# Mutational analysis of a nanobody designed against a RelE/StbE family toxin

The target is a type II toxin-antitoxin system mRNA interferase toxin of the RelE/StbE family, from an unclassified member of the Parcubacteria group.

Target sequence: MNIIVHPSFKKAYKKRIINNKKLAQKVDERVILFQTDPFHPLLKNHALTGKKQDQRAISATGDYRIVYAPLSDNRALLLDVGTHNQVY

Starting nanobody, numbered sequentially along the chain: DVQLVESGGGLVQPGGSLRLSCAASGRTFNDYQIGWFRQAPGKAREFVVAISKEGAKIDAVSLEGRFTISRDNAKNTVYLQINSLRPEDTAVYYCASHTMLSILSLLFGNQPEYWGQGTLVTVSS

Predicted structure:
Amino acid sequence: MNIIVHPSFKKAYKKRIINNKKLAQKVDERVILFQTDPFHPLLKNHALTGKKQDQRAISATGDYRIVYAPLSDNRALLLDVGTHNQVY
Amino acid sequence: DVQLVESGGGLVQPGGSLRLSCAASGRTFNDYQIGWFRQAPGKAREFVVAISKEGAKIDAVSLEGRFTISRDNAKNTVYLQINSLRPEDTAVYYCASHTMLSILSLLFGNQPEYWGQGTLVTVSS
């Protein structure tokens, strides 16, 4: 799985994640796991509903989620990262 | 303690291809995240693509898949293949590395531990 980063993900990461070293490391670990095994049980990968029907979420740590859109050719576009309330 | 040396830049026509190399020396190449950045004249340096020590790849969406990164740990080298070159790709290209804190923090925090000297890519008709 190849990861593509949207500017919205960069903005969310810089706002919510980058200054918490432990959280940033955990998010990075889950992105790496997602690339290797996108449906690994730890990721709890699931489709979103409603207006976000074309998007999916994976679990990073605790209440934190990573939102992505699947693309063709085994690619994923990262869109958002934050707590459940921030991304849903 | 780590030295990074870029090579492979040059003048190329639009639609052409280039392969950049980033050769690393020093200890523990296999433990470092490696990223490519570029800086066009008058613009801020921006991330292009990164590869983790495990080979995981992260691209910027604006590159439209034209940039392919790979690493050869036996040669302590990271490669950047650039296809379908456009005039807006004209920039100095830098490789950079960081410890294993976070590949995303390397890309977005703009604070690598080590930088190469840069290699110039010029795309002109």

All structures and binding effects are predictions from computer-generated interfaces, and none has been measured.

## 1. Ile58 to Ser and Ser102 to Leu

In terms of predicted binding, mutating Ile58 to Ser in CDR2 and Ser102 to Leu in CDR3 is a step backward from the starting design, which remains the parent sequence (the best design so far). Originally, Ser102 hydrogen-bonds to target Tyr13 and rests against target Asp28, while Ile58 grazes target Ile3 and Val5. The mutant cannot be placed reliably, and neither mutation can be singled out.

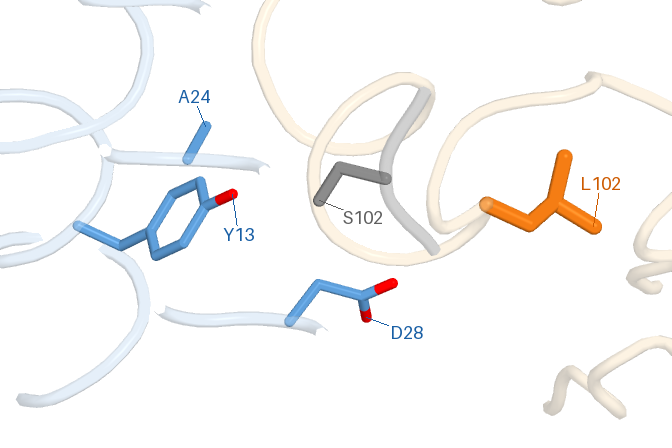
Ser102 to Leu, overlaid on the earlier pose, with the old side chain gray, the new one orange, and target Tyr13, Ala24 and Asp28 blue. Each close-up shows one of several predicted models, with close polar atoms joined by dashes; the text counts only contacts that most of the models share.

## 2. Ser102 to Ala

With Ser102 to Ala, predicted binding goes up. The serine's hydrogen bond to target Tyr13 disappears, but alanine fits against target Ala24, Gln25 and Asp28. Binder Met100 and Ser105 gain backbone hydrogen bonds to target Gln25 and Tyr13, respectively, suggesting that a small nonpolar residue lets the loop settle better. This mutant becomes the parent sequence.

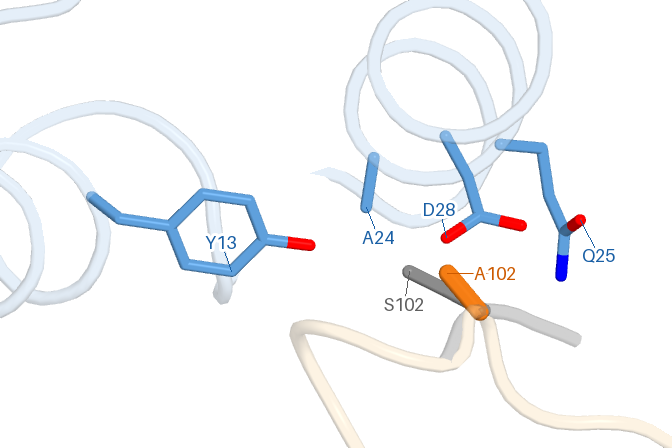
Ser102 to Ala, with target Tyr13, Ala24, Gln25 and Asp28.

## 3. Ile58 to Val

The binder with Ile58 to Val is predicted to be weaker than the parent sequence. Both residues lie against target Ile3, but valine is one carbon smaller and may fill this hydrophobic contact less completely.

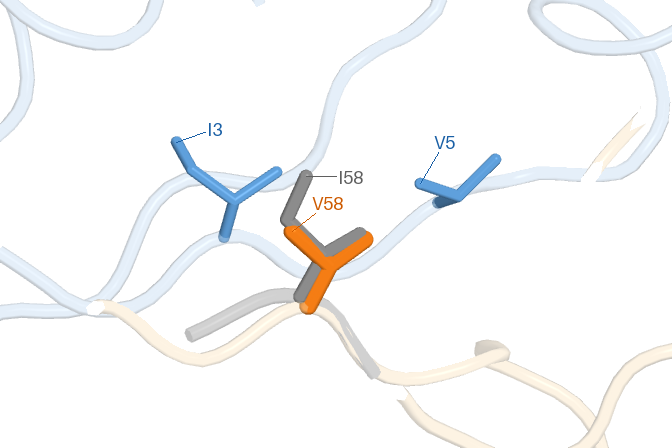
Ile58 to Val, with target Ile3 and Val5.

## 4. Leu101 to Asp

Once Leu101 to Asp is introduced in CDR3, the nanobody is expected to bind more loosely. Leucine only brushes target Gln25, whereas aspartate brushes target Asp28, where like charges may repel. Despite new contacts elsewhere, binder Met100 loses its bond to target Gln25, and binder Asp59 its packing against target Ile4.

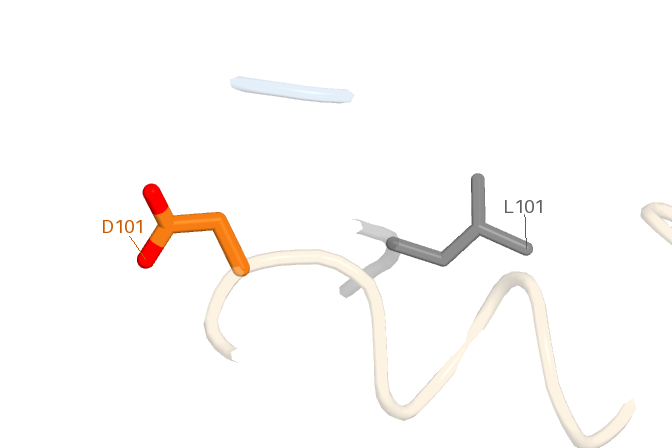
Leu101 to Asp, with the old binder overlaid on the new pose and no target residue close enough to draw.

## 5. Glu54 to Arg and Gly55 to Ser

For Glu54 to Arg with Gly55 to Ser, the computed effect on binding is unfavorable. These CDR2 positions are peripheral: residue 54 skims target Ile32 either way, and residue 55 gives up a faint contact with target Gln35. Framework Val61 stops packing against target Val5, so the cost may be indirect.

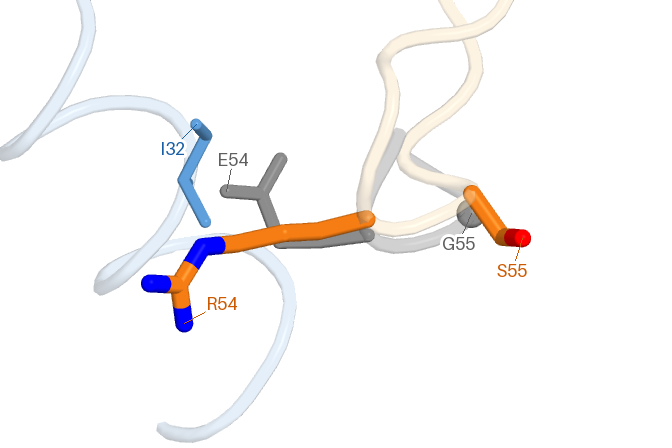
Glu54 to Arg and Gly55 to Ser, with target Ile32.

## 6. Lys57 to His, Leu104 to Val and Ser105 to Val

In modelled binding, Lys57 to His, Leu104 to Val and Ser105 to Val together are a step back from the parent sequence. The pose shifts, and His57 keeps the backbone hydrogen bond to target Gln35 while adding others to target Asn2 and Ile3. Residue 104 trades target Phe9 for Ile18, and residue 105 loses its hydrogen bonds to target Tyr13 and its packing against Ile18. The CDR3 losses plausibly outweigh the CDR2 gains.

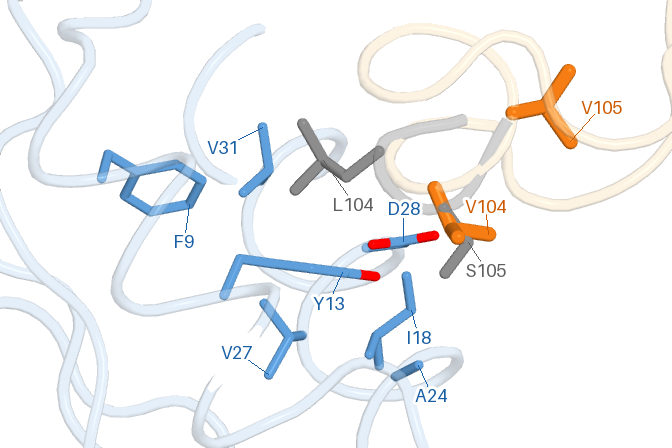
Leu104 to Val and Ser105 to Val, with target residues including Phe9, Tyr13 and Ile18.

## 7. Glu54 to Leu, Asp59 to Trp and Phe108 to Asp

With Glu54 to Leu, Asp59 to Trp and Phe108 to Asp, predicted binding stays about the same, and the parent sequence is kept. Phe108 in CDR3 spans target Val5, Phe9, Lys10, Tyr13 and Lys14, whereas aspartate reaches only Lys14 and Ile18. Leu54 makes no lasting contact. Trp59 retains the backbone pairing with target Ile3 and Val5 and meets Asn2, while framework Glu64 gains a salt bridge to target Arg75. Gains and losses may cancel.

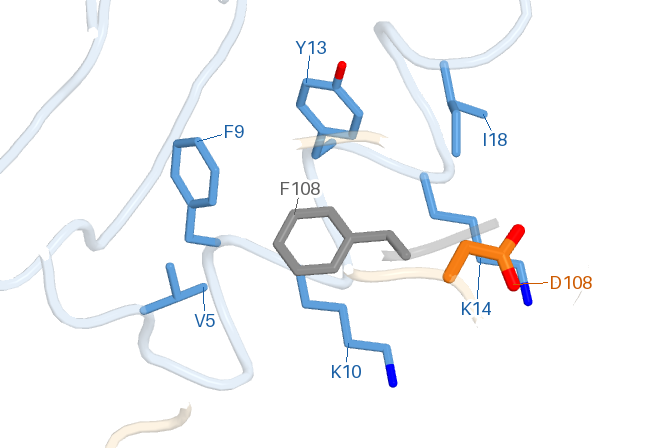
Phe108 to Asp, with target Val5, Phe9, Lys10, Tyr13, Lys14 and Ile18.

## 8. Lys57 to Gln, Ala102 to Lys and Leu104 to Tyr

The mutant carrying Lys57 to Gln, Ala102 to Lys and Leu104 to Tyr is a weaker predicted binder than the parent sequence. No dependable pose emerges. Larger side chains may crowd the places where Ala102 meets target Ala24, Gln25 and Asp28 and Leu104 meets target Phe9 and Tyr13.

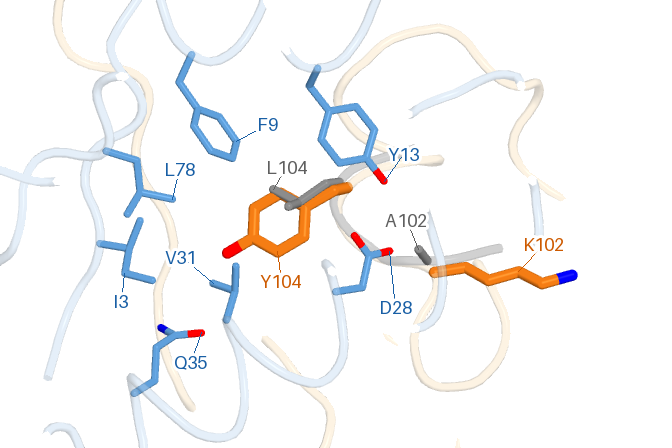
Leu104 to Tyr and Ala102 to Lys, with target residues including Phe9, Tyr13 and Asp28.

## 9. Ala56 to Asn and Gly109 to Phe

Once Ala56 to Asn and Gly109 to Phe are introduced, the nanobody is predicted to bind more loosely. Both positions stay marginal, 56 near target Ile32 and Gln35 and 109 near target Ile18. Binder Leu104 gains target Val31, but binder Asp59 and Val61 lose packing against target Ile4 and Val5, which may account for the decline.

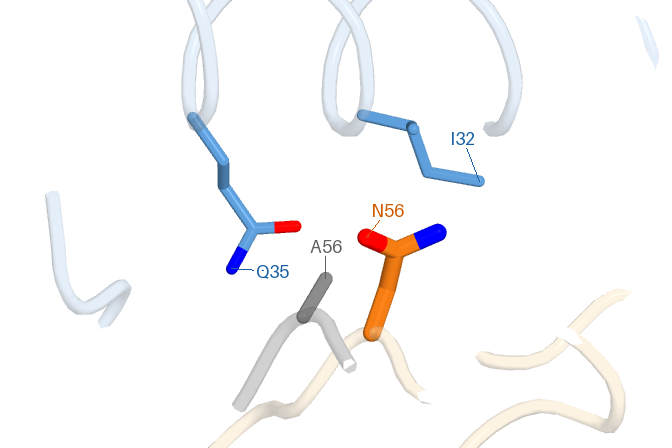
Ala56 to Asn, with target Ile32 and Gln35.

## 10. Glu54 to Arg, Leu101 to Arg and Glu113 to Asp

Together, Glu54 to Arg, Leu101 to Arg and Glu113 to Asp have an unfavorable predicted effect. Residue 101 moves from grazing target Gln25 to grazing Ile32, and the other new side chains make no stable contact. Binder Ala56 and Lys57 gain contacts, but lost packing against target Ile4 and Val5 and the lost bond to target Gln25 may matter more.

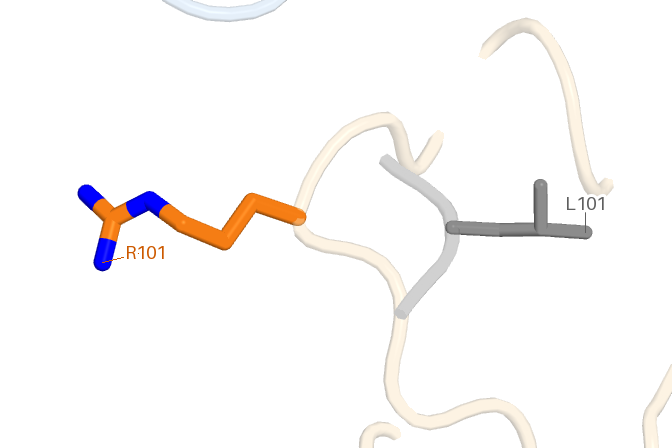
Leu101 to Arg, with the old binder overlaid on the new pose and no target residue within drawing range.

## 11. Ile58 to Ser, Leu104 to His and Phe108 to Ser

In terms of predicted binding, combining Ile58 to Ser, Leu104 to His and Phe108 to Ser is a large step backward. The original side chains cover a largely hydrophobic surface that includes target Ile3, Val5, Phe9 and Tyr13. Polar replacements probably bury it poorly, although the mutant's pose is too uncertain to show this.

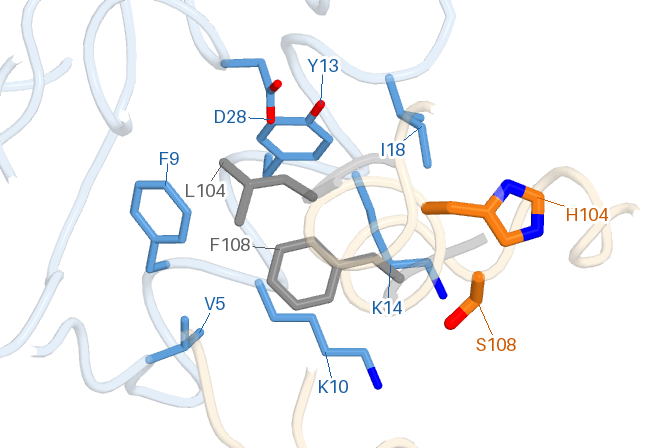
Phe108 to Ser and Leu104 to His, overlaid on the earlier pose, with target residues including Val5, Phe9 and Tyr13.

## 12. Ile58 to Tyr, Ile103 to Arg and Phe108 to Asp

With Ile58 to Tyr, Ile103 to Arg and Phe108 to Asp, computed binding falls sharply. In the parent sequence, Ile58 sits against target Ile3 and the Ile103 backbone bonds to target Asp28; the mutant has no trustworthy pose. Because Asp108 is tolerated in mutant 7, suspicion falls on positions 58 and 103, though the accompanying mutations there may mask its cost.

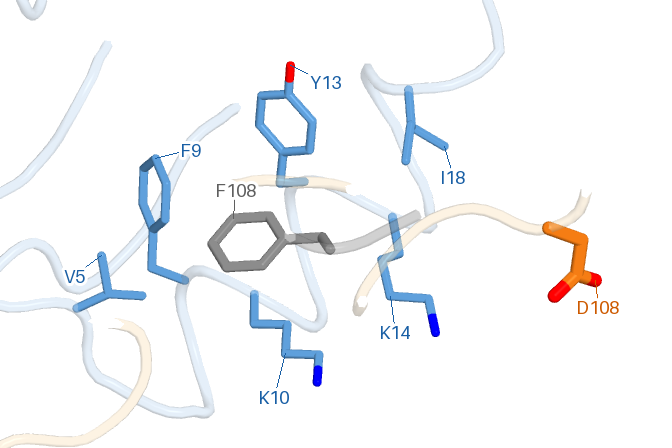
Phe108 to Asp, overlaid on the earlier pose, with target residues including Phe9, Tyr13 and Lys14.

## 13. Gly109 to Trp

The binder with Gly109 to Trp is modelled as weaker than the parent sequence. Glycine lies just within reach of target Ile18, whereas tryptophan finds no steady partner, and binder Val61 loses target His6. As in mutant 9, an aromatic ring adds no useful contact here, and the loop may need glycine's flexibility.

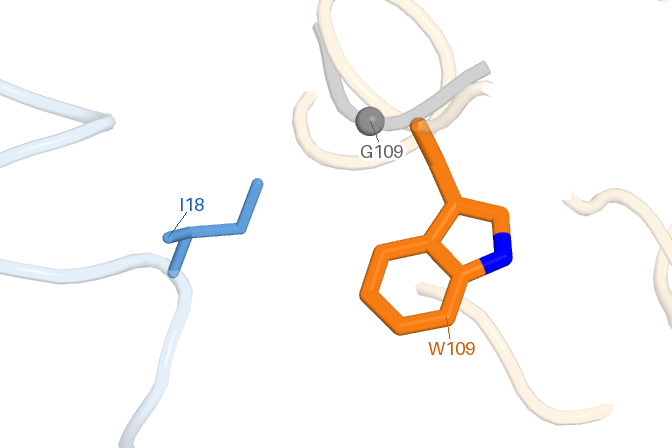
Gly109 to Trp, with target Ile18.

## 14. Leu104 to Thr

Once Leu104 is mutated to Thr, the nanobody is expected to hold the target more loosely. Threonine hydrogen-bonds to target Tyr13 and touches Val31 but gives up Phe9, and binder Phe108 loses target Val5. The new polar bond apparently cannot replace leucine's hydrophobic reach, which valine also lacks in mutant 6.

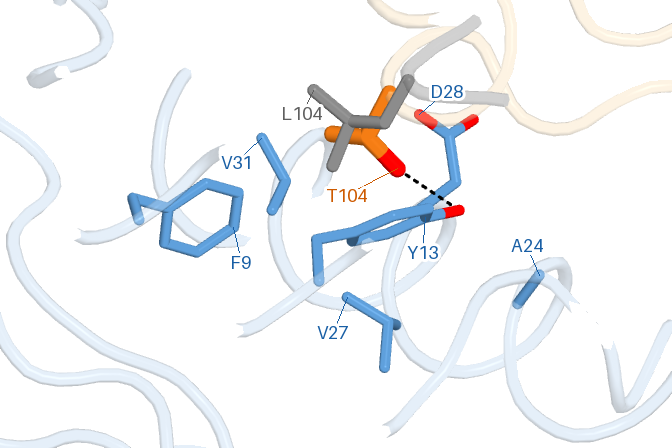
Leu104 to Thr, with target residues including Phe9, Tyr13 and Val31.

## 15. Ala56 to Thr and Ile58 to Leu

For Ala56 to Thr with Ile58 to Leu, the predicted effect is strongly unfavorable. Ala56 had only skirted target Ile32 and Gln35, while Ile58 lay against target Ile3. The mutant cannot be positioned with confidence, so contacts do not explain the size of the loss. Side-chain shape at 58 may matter, but Thr56 could equally contribute.

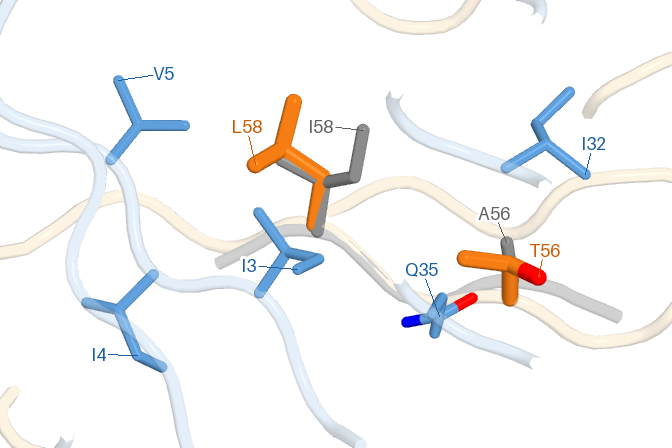
Ile58 to Leu and Ala56 to Thr, overlaid on the earlier pose, with target residues including Ile3, Ile32 and Gln35.

## 16. Ala56 to Tyr and Lys57 to Thr

In predicted binding, Ala56 to Tyr with Lys57 to Thr is an improvement over the parent sequence. Tyrosine reaches much further than alanine, lying against target Met1, Gln35 and Thr36. Thr57 keeps the backbone bond to target Gln35, adds backbone and side-chain bonds to Asn2, and pairs with the Ile3 backbone. This longer grip on the target's strand seems to outweigh contacts lost at target Ile4, Gln25 and Asp28. Neither mutation is isolated, and both are carried forward.

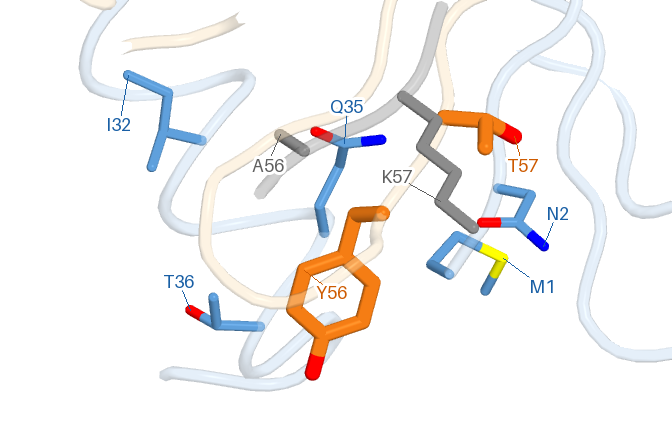
Lys57 to Thr and Ala56 to Tyr, with target Met1, Asn2, Ile32, Gln35 and Thr36.

## 17. Leu107 to His

With Leu107 to His in CDR3, modelled binding goes down. Leucine lightly touches target Val5, and histidine makes no persistent contact. So small a change explains little, though a nonpolar residue may suit this neighborhood better.

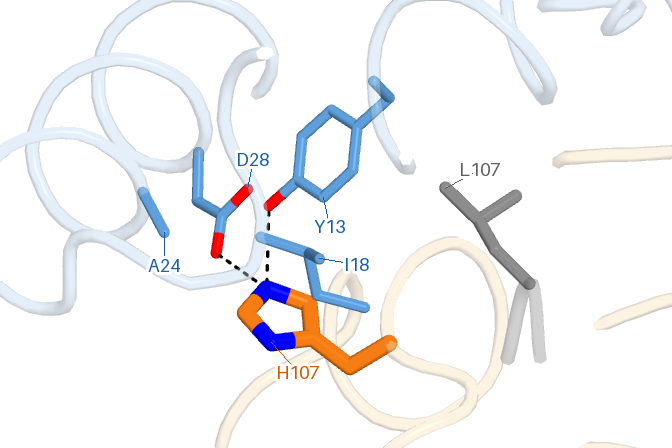
Leu107 to His, with the old binder overlaid on the new pose, beside target Tyr13, Ile18, Ala24 and Asp28.

## 18. Asp59 to Trp, Ile103 to Pro and Ser105 to Leu

The mutant carrying Asp59 to Trp, Ile103 to Pro and Ser105 to Leu is a stronger predicted binder than the parent sequence. Trp59 preserves the backbone pairing with target Ile3 and Val5 and adds packing against Ile4. Pro103 keeps target Asp28 and gains Ile32, perhaps also stiffening the loop. Ser105 has no stable contact in this parent, whereas leucine reaches target Ile18. Added hydrophobic burial probably helps, but the credit cannot be divided, and all three mutations are carried forward.

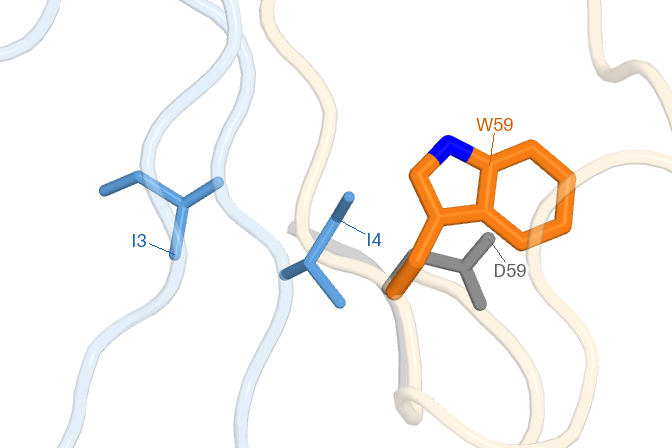
Asp59 to Trp, with target Ile3 and Ile4.

## 19. Ile58 to Thr

Once Ile58 is mutated to Thr, the nanobody is predicted to bind more loosely. Threonine still meets target Ile3, but its smaller, more polar side chain is probably a poorer partner. CDR3 gains contacts with target Asp28, while binder Val61, Leu107 and Phe108 lose contacts with target Leu77, Lys10 and Ile18, respectively.

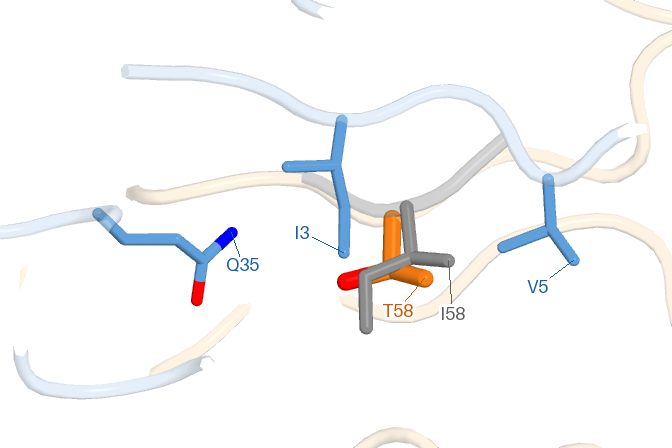
Ile58 to Thr, with target Ile3, Val5 and Gln35.

## What the target favors

The best design is mutant 18, which has a confidently modelled interface and far better predicted binding than the start. It carries Ala56 to Tyr, Lys57 to Thr, Asp59 to Trp, Ser102 to Ala, Ile103 to Pro and Ser105 to Leu.

Final sequence: DVQLVESGGGLVQPGGSLRLSCAASGRTFNDYQIGWFRQAPGKAREFVVAISKEGYTIWAVSLEGRFTISRDNAKNTVYLQINSLRPEDTAVYYCASHTMLAPLLLLFGNQPEYWGQGTLVTVSS

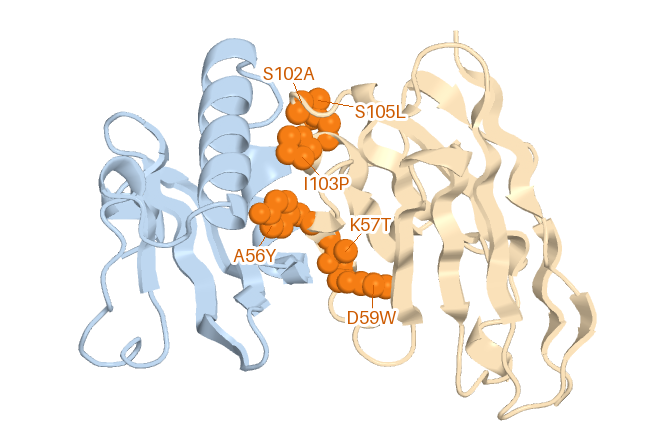
The final complex, with the target pale blue, the binder pale orange and side chains that differ from the start as orange spheres.

The predictions favor a binder that pairs its backbone with the target's first strand, through binder positions 57, 59 and 61 opposite target Ile3 and Val5. Around this pairing they favor an aromatic residue at 56 against target Gln35 and Thr36, together with a small hydrogen-bonding residue at 57 for target Asn2. Isoleucine is preferred at 58, since every mutant replacing it fares worse. Binder Trp59 and Val61 cover target Ile4, and binder Glu64 forms a salt bridge with target Arg75.

In CDR3, the predictions favor nonpolar side chains against the target's helices: a small alanine at 102, proline at 103 alongside leucine at 105, and leucines at 104 and 107 near target Phe9. Binder Phe108 covers target Lys10, Tyr13, Lys14 and Ile18, although one combination tolerates its loss. The predictions argue against shorter or polar residues at 58 and 104, histidine at 107, charge at 101 and bulk at 109. Large residues at 102 and arginine at 54 also appear unfavorable, though both are seen only in combination with other mutations.